Designing a minibinder against LacA

A tyrosine sits in a loop of LacA, a galactose-6-phosphate isomerase subunit from Streptococcus agalactiae serotype Ia, offering a binder both an aromatic ring and a hydroxyl group. The site around it mixes hydrophobic and charged side chains.

The target sequence is: MTIIIGADAHGVELKEVIRQHLTSLGKEIIDLTDTSKDFVDNTLAIVAKVNQKEDNLGIMVDAYGVGPFMVATKVKGMIAAEVSDERSAYMTRAHNNARMITLGSEIVGPGVAKHIVEGFVDGTYDAGRHQIRVDMLNKMC

The starting minibinder, 67 residues long, is: SSFMSAEQMEWMLEEFISWFEKRGMQDLADRVQPLLDIVEEHGTEFADEVFAELNNIMYSDMEEINS

Folding the sequences together gives this model.
């Protein structure tokens, strides 16, 4: 699993906090941040890299997280979520198979952001549980 | 989003207006202004409608860039 991260000029400071934190946890990271580009181009670069490999995950940071979310959801097959807490990040990864999250540096502080990204990267898409439930229902019928 | 205050929504919409203006996209900036007016007058009461229209505006911008 490789975590693809990036930010625009508004999100670069919070993105560095996230990068250092995930690095300290032993995660493999590719940082695509280009502060000469806006939130659209930075988001699209992350989406493209995440789509190159099935187990890649993406994290984009700008001022509010809304713009990157709207951009990412325009790409077919990308399940993205705008998140502001650890539980939402975990739930969208585990239950919705979100492969990308977006954060706002004006919305969350660095402490909450560390918990958010831990929740996201520690979440595993819960296909095994769904498959077990389907198997149980089939046996009861 | 339900986690944004009215003040955060106003700040965000102001940044979108500025971003469109700086890129010479005045007609898109003019489309965002009514959304800011709604939040200033009504707070988050119509947040879902505001986000939906902002998403449509962003979709139009992305089509113009790619054309």
């Amino acid at each position: 699993m490789t975590i693809i991260i990036g930010a625009d000029a508004h999100g670069v400071e919070l993105k560095e906090v996230i990068r250092q934190h995930l690095t300290s946890l032993g995660k493999e990271i590719i940082d695509l941040t280009d502060t000469s580009k806006d939130f659209v181009d930075n988001t699209l670069a992350i989406v493209a890299k995440v789509n190159q490999k099935e187990d890649n995950l993406g994290i984009m940071v700008d001022a509010y997280g809304v713009g990157p979310f709207m951009v990412a959801t325009k790409v077919k097959g990308m399940i993205a979520a705008e998140v502001s807490d650890e539980r939402s990040a975990y739930m969208t990864r585990a239950h919705n198979n979100a492969r990308m999250i977006t954060l706002g540096s004006e919305i969350v502080g660095p402490g909450v952001a560390k918990h958010i990204v831990e929740g996201f990267v520690d979440g595993t898409y819960d296909a095994g549980r769904h498959q077990i439930r389907v198997d149980m229902l089939n046996k009861m019928c | 989003s339900s986690f944004m205050s009215a003040e955060q929504m106003e700040w965000m919409l102001e940044e979108f207006i500025s971003w469109f203006e700086k890129r010479g996209m005045q007609d898109l900036a003019d489309r965002v202004q009514p959304l800011l007016d709604i939040v200033e007058e009504h707070g988050t009461e119509f947040a879902d409608e505001v986000f939906a229209e902002l998403n449509n505006i962003m979709y139009s911008d992305m089509e113009e860039i790619n054309s």

All structures and binding effects described here come from computational prediction, and none from experiment. Each design makes one mutation in the parent, meaning the best binder so far.

What does p.Asn55Glu do in the binder's third helix? Result: it ranks lower than the parent. Glutamate still rests against target Met70 but loses asparagine's hydrogen bond to target Lys74, and forms no salt bridge despite its charge. New hydrogen bonds from binder Glu15 and Tyr59 to target His10 and Lys74, respectively, apparently do not compensate.

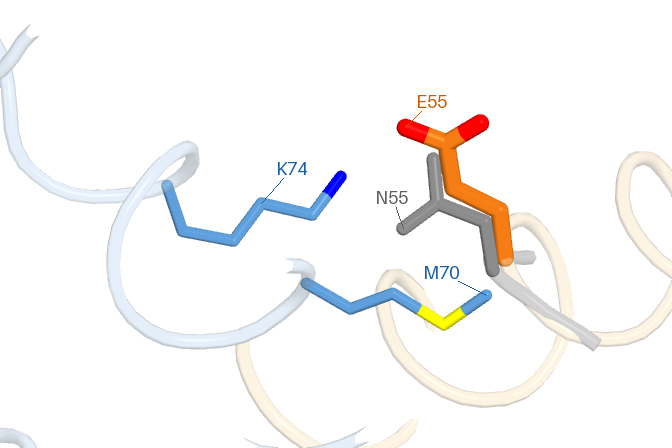
The p.Asn55Glu mutation beside target Met70 and Lys74, with the old side chain gray, the new one orange and target residues blue. The close-ups each come from a single predicted structure, whose polar contacts are dashed; the description keeps to bonds found in a majority of the models.

How does p.Met12Tyr fare in the first helix? Result: it is expected to reduce affinity. Tyrosine keeps methionine's contacts with target Tyr64 and Val66, adds Phe39, and hydrogen bonds to target Asp62 and the Gly67 backbone. However, the binder shifts, separating its Met4 from target Ile107 and its Trp19 from target Asp38. Accommodating the ring may cost more than it gains.

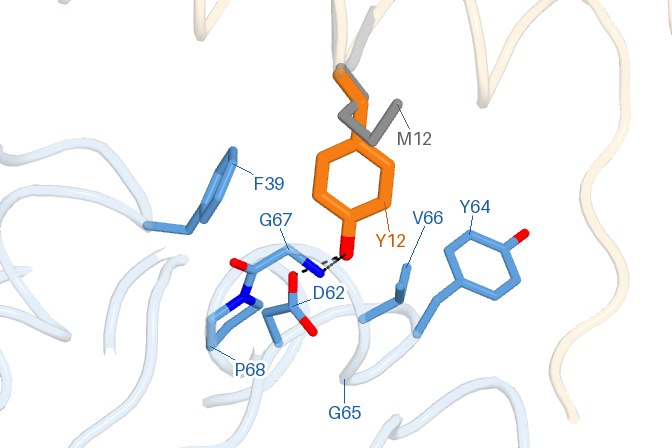
The p.Met12Tyr mutation near target Phe39, Asp62, Tyr64, Val66 and Gly67, with the old binder overlaid on the new pose.

What about p.Asn55Val? Result: it ranks far worse. Where asparagine meets target Met70 and Lys74, valine offers a branched side chain that cannot hydrogen bond and is less at home in a helix. Either feature could matter, but the binder can no longer be placed reliably.

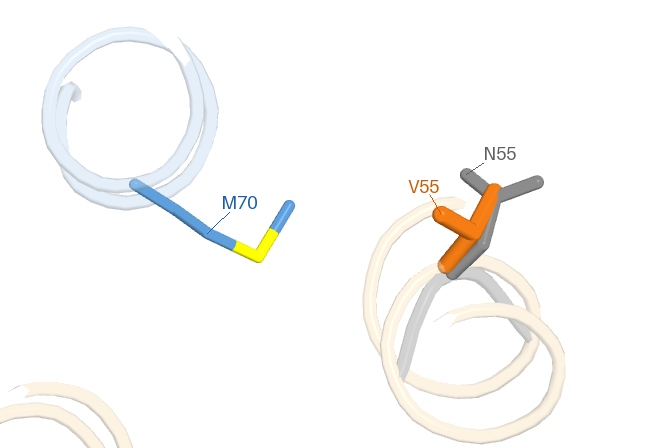
The p.Asn55Val mutation near target Met70, with the old binder overlaid on the new pose.

What happens one turn along, with p.Tyr59Asp? Result: the design is predicted to bind much more tightly and becomes the parent. Tyrosine simply leans on target Lys74, whereas aspartate forms a salt bridge with it. A well-placed negative charge is the likely source of the gain.

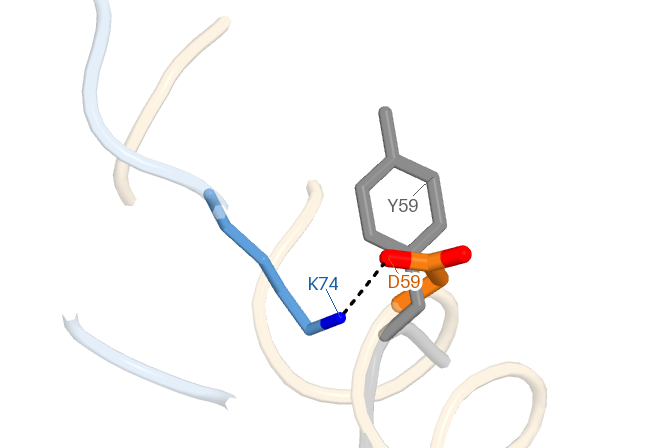
The p.Tyr59Asp mutation beside target Lys74.

How does the first helix take p.Gln8Glu? Result: the mutation is predicted to be strongly deleterious. The parent's glutamine touches target Ile107 and hydrogen bonds to the backbone of target Glu106. With glutamate, no dependable binding arrangement emerges, perhaps because a negative charge is unwelcome beside that acidic residue.

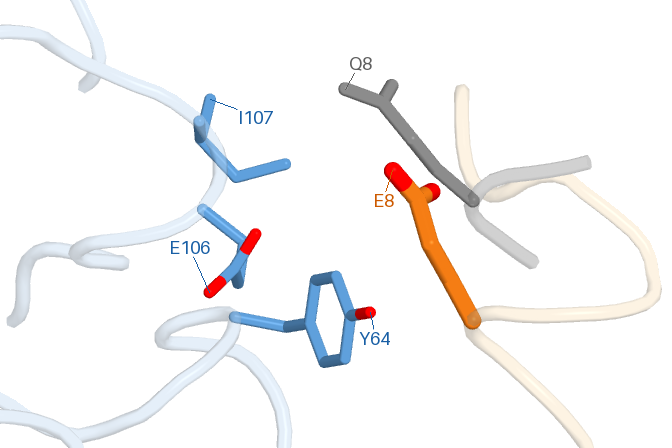
The p.Gln8Glu mutation with target Tyr64, Glu106 and Ile107.

What does p.Met62Trp do late in the third helix? Result: it ranks far lower. Flexible methionine fits against target Val71 and Lys74, while the tryptophan design has no trustworthy modelled position. Its rigid double ring may be too large for this spot.

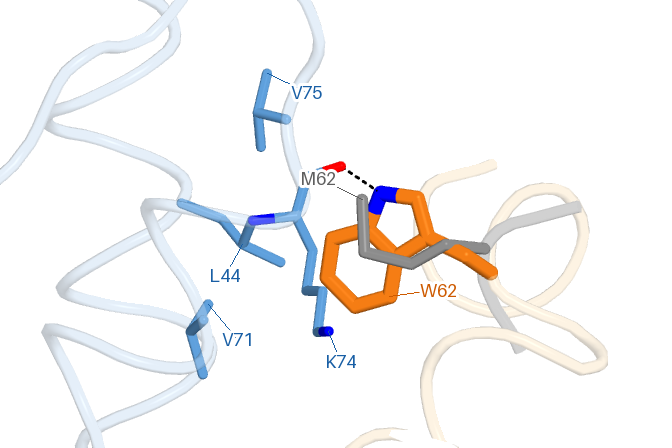
The p.Met62Trp mutation near target Leu44, Val71, Lys74 and Val75, with the old binder overlaid on the new pose.

And p.Gln8Leu? Result: it is expected to reduce affinity sharply. Leucine gives up target Glu106 and Ile107 for Tyr64, and the binder moves. Its Trp11 and Met12 both lose target Tyr64, and Met12 also loses target Val66, although other contacts form. A hydrophobic side chain here seems to draw the helix into a poorer arrangement.

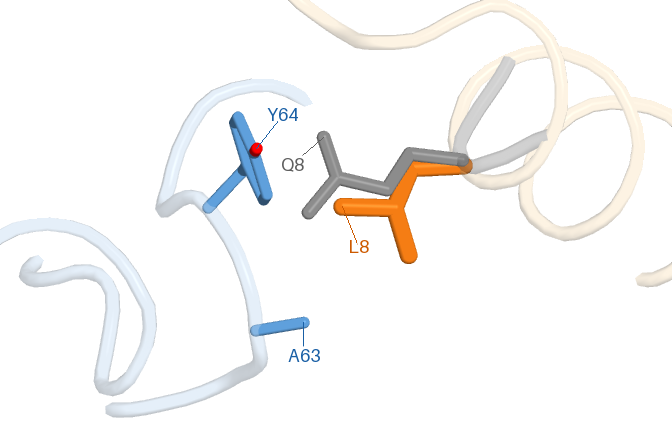
The p.Gln8Leu mutation near target Ala63 and Tyr64, with the old binder overlaid on the new pose.

What comes of enlarging a first-helix ring with p.Phe16Trp? Result: it is predicted to be neutral, and the parent stays. Tryptophan retains target Phe39 and also reaches Gly67, while binder Met58 trades target Met70 for Lys74. There appears to be room, but no net reward for filling it.

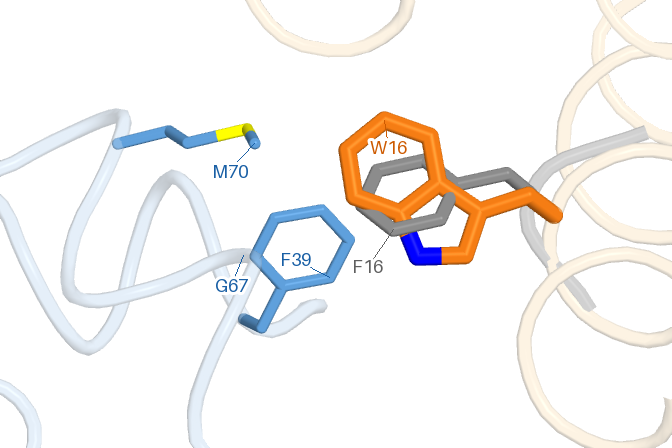
The p.Phe16Trp mutation with target Phe39, Gly67 and Met70.

How does p.Asn55Tyr compare? Result: it is predicted to bind far more weakly. Asparagine's contacts with target Met70 and Lys74 give way to an uncertain complex. Together with glutamate and valine, this suggests that the position needs a compact polar group with suitable hydrogen-bonding geometry.

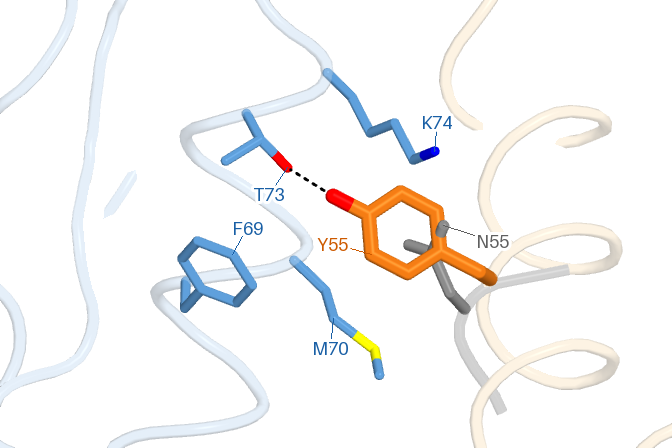
The p.Asn55Tyr mutation with target Phe69, Met70, Thr73 and Lys74.

What follows from p.Trp11Lys in the first helix? Result: it ranks better and is carried forward. Tryptophan lies against target Tyr64, which lysine only grazes. Reduced contact does not itself explain the gain, though removing the bulky ring may ease the fit.

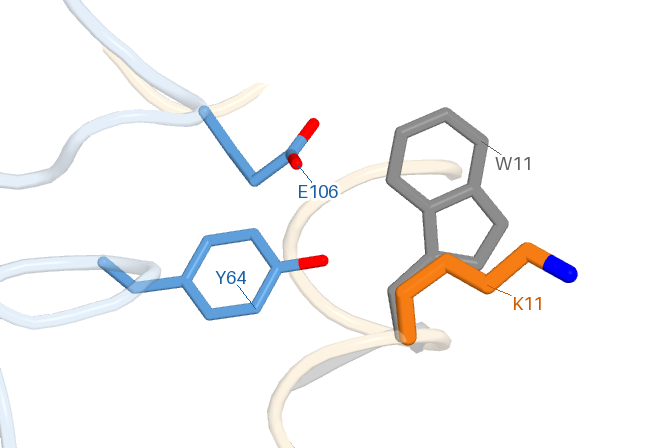
The p.Trp11Lys mutation with target Tyr64 and Glu106.

What is the effect of p.Asp61Leu in the third helix? Result: it is expected to enhance affinity and joins the parent. Aspartate has no consistent target partner, and leucine just brushes target Val40. Elsewhere, binder Phe16 reaches target Gly67, binder Met62 reaches target Leu44, and target Asp38 exchanges a hydrogen bond with binder Trp19 for a salt bridge with binder Arg23. The benefit may therefore be largely indirect.

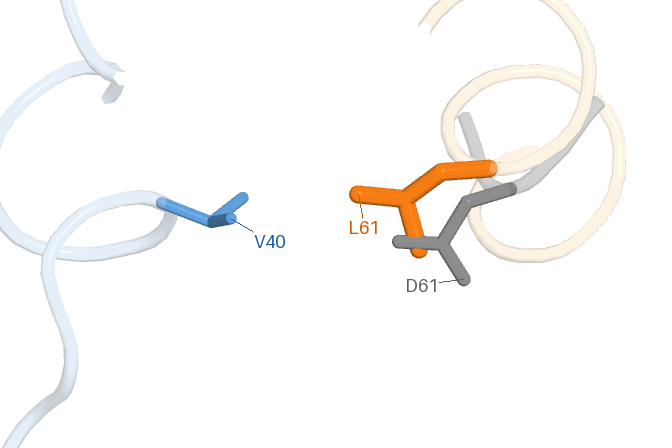
The p.Asp61Leu mutation beside target Val40.

What does p.Ser1His do at the binder's tip? Result: the ranking hardly moves. Serine hydrogen bonds to target Glu82, whereas histidine makes only glancing contact. A bond at a potentially mobile chain end probably contributes little.

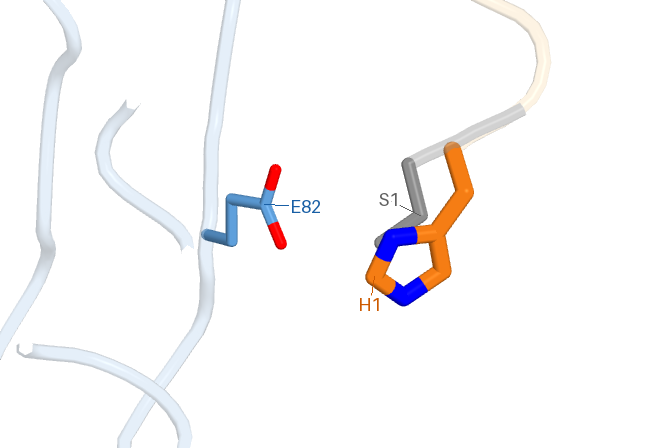
The p.Ser1His mutation beside target Glu82.

How does the third helix take p.Met58Phe? Result: predicted affinity is about unchanged, so methionine stays. Phenylalanine keeps target Phe39 and Met70 and adds Gly67 and Val71. This hydrophobic patch seems to accept either side chain equally well.

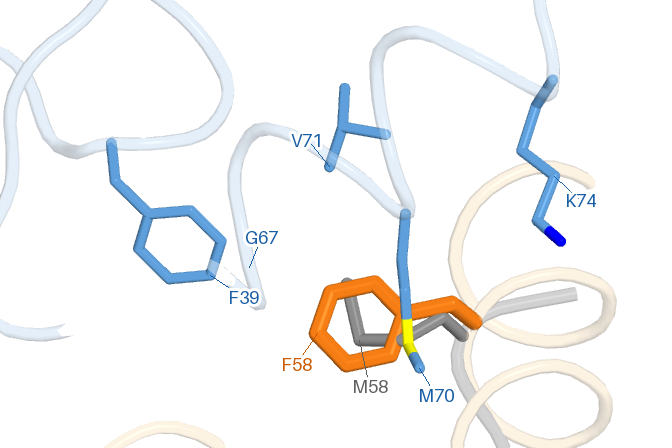
The p.Met58Phe mutation with target Phe39, Gly67, Met70, Val71 and Lys74.

What about p.Gln8Ser? Result: it ranks level with the parent and is not kept. Serine loses the hydrogen bond to the target's Glu106 backbone and only skims Tyr64 and Ile107. Binder Ser2 gains hydrogen bonds to target Glu82, while its neighbors lose some packing. Glutamine's bond thus looks dispensable, and what distinguishes both residues from glutamate and leucine may be their uncharged, polar character.

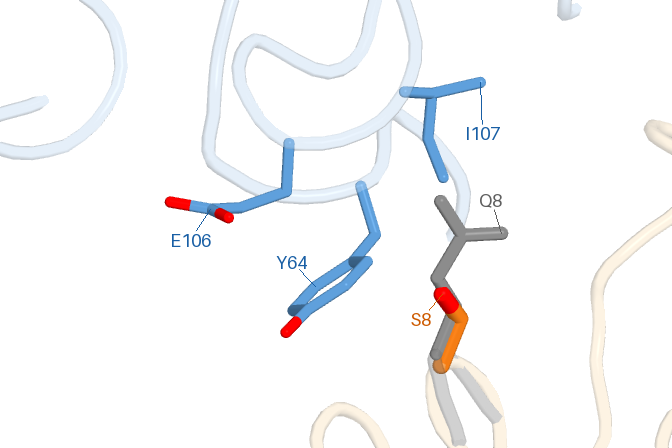
The p.Gln8Ser mutation with target Tyr64, Glu106 and Ile107.

What does adding a hydroxyl through p.Phe3Tyr do in the opening loop? Result: it is predicted to be neutral. The ring still meets target Glu82 and Ile107, gaining a hydrogen bond to Glu82 but losing contact with target Ser84. These changes may cancel out.

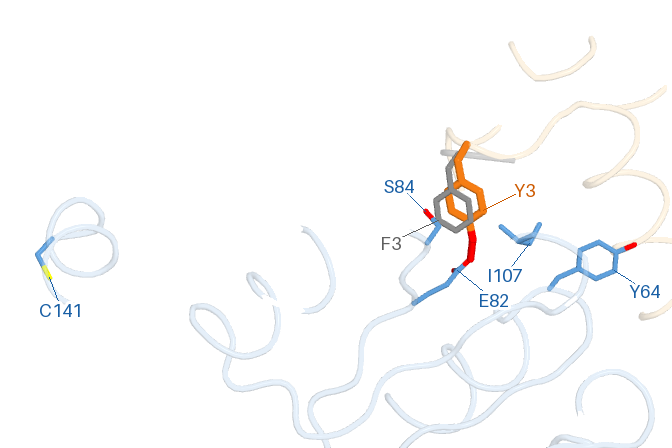
The p.Phe3Tyr mutation with target residues including Glu82, Ser84 and Ile107.

How does p.Arg23His fare in the first helix? Result: it ranks about the same. A hydrogen bond replaces arginine's salt bridge to target Asp38, and binder Met62 loses target Leu44. A polar partner for Asp38 appears to serve as well as a fully charged one.

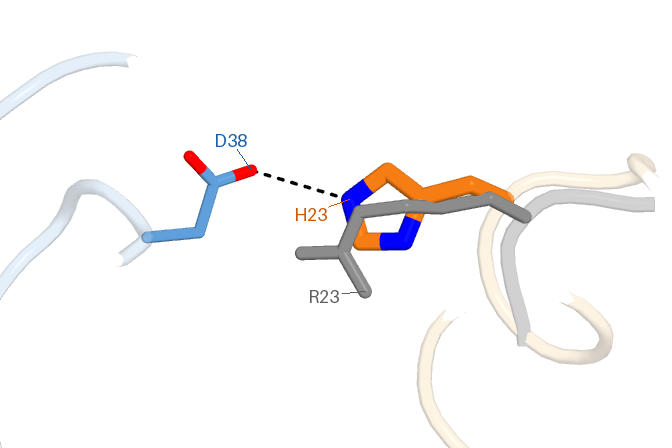
The p.Arg23His mutation beside target Asp38.

What happens when p.Phe3Gln removes the loop's ring? Result: no clear change in affinity is expected. Packing against target Glu82, Ser84 and Ile107 gives way to a hydrogen bond with Ser84. This partly polar surface apparently accommodates either kind of interaction.

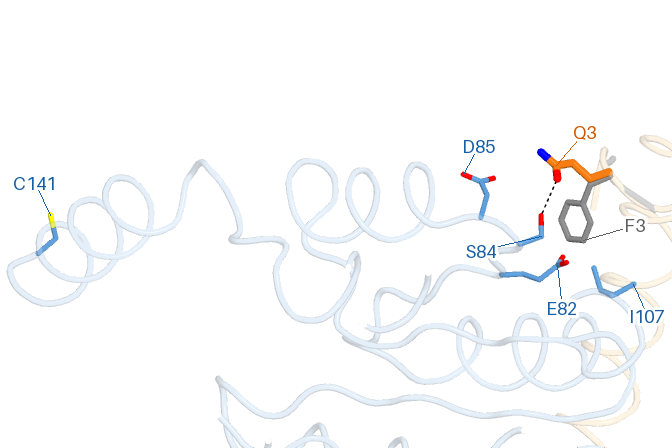
The p.Phe3Gln mutation with target residues including Glu82, Ser84 and Ile107.

And p.Phe51Ser in the third helix? Result: it ranks alongside the parent. Phenylalanine's contact with target Val66 disappears, and serine scarcely reaches target Met70. Binder Met4 switches from target Tyr64 to Val66, which may cover the loss.

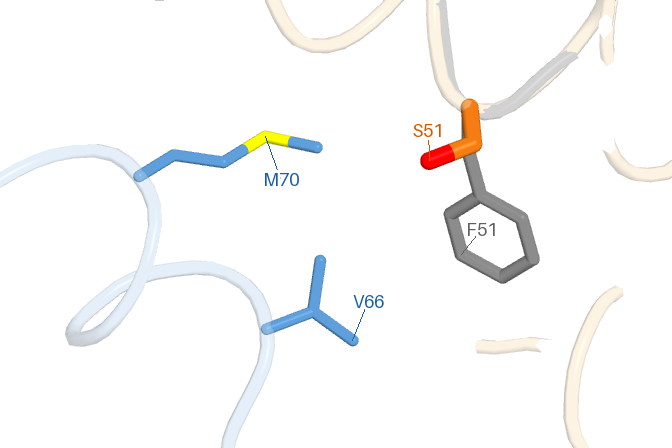
The p.Phe51Ser mutation with target Val66 and Met70.

What does p.Lys11Phe do? Result: it is predicted to be neutral, and lysine stays. Both side chains make only faint contact with target Tyr64. This suggests that the earlier gain here owes more to losing tryptophan than to adding positive charge.

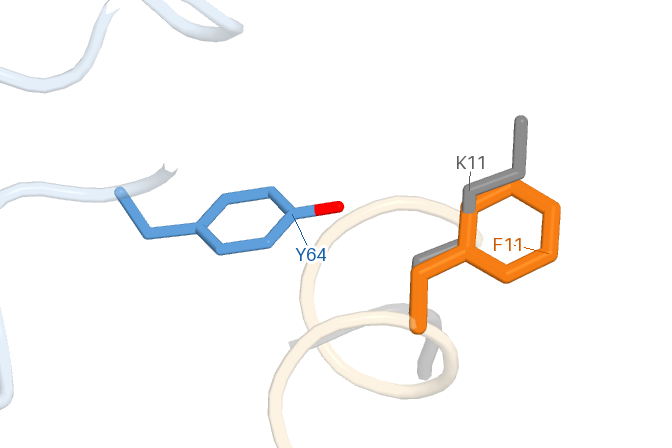
The p.Lys11Phe mutation beside target Tyr64.

The best design combines p.Tyr59Asp, p.Trp11Lys and p.Asp61Leu. It ranks far higher than the start, and its interface is predicted with confidence.

Its sequence is: SSFMSAEQMEKMLEEFISWFEKRGMQDLADRVQPLLDIVEEHGTEFADEVFAELNNIMDSLMEEINS

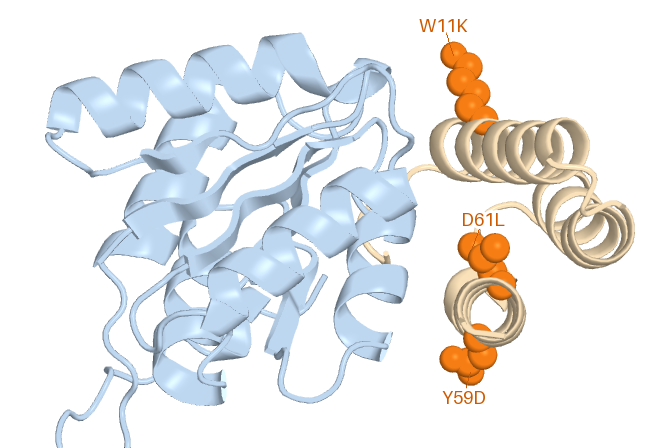
The final complex, with the target pale blue, the binder pale orange and side chains that differ from the start as orange spheres.

Against this target, the predictions favor a binder that engages target Lys74 with a salt bridge from Asp59 and a hydrogen bond from Asn55. Hydrophobic side chains accompany them: binder Met62 against target Leu44 and Val71, methionine or phenylalanine at 58 against target Phe39 and Met70, and binder Met12 against target Tyr64 and Val66. The predictions also favor leucine over aspartate at binder position 61, lysine or phenylalanine at 11, and an uncharged polar residue at 8.

Binder positions 1, 3, 16, 23 and 51 tolerate the substitutions tried, without a predicted gain. The choices to avoid are tryptophan at 11 or 62, tyrosine at 12, glutamate or leucine at 8, and glutamate, valine or tyrosine at 55. In these models, placing a charge or polar group well appears to matter more than adding bulk.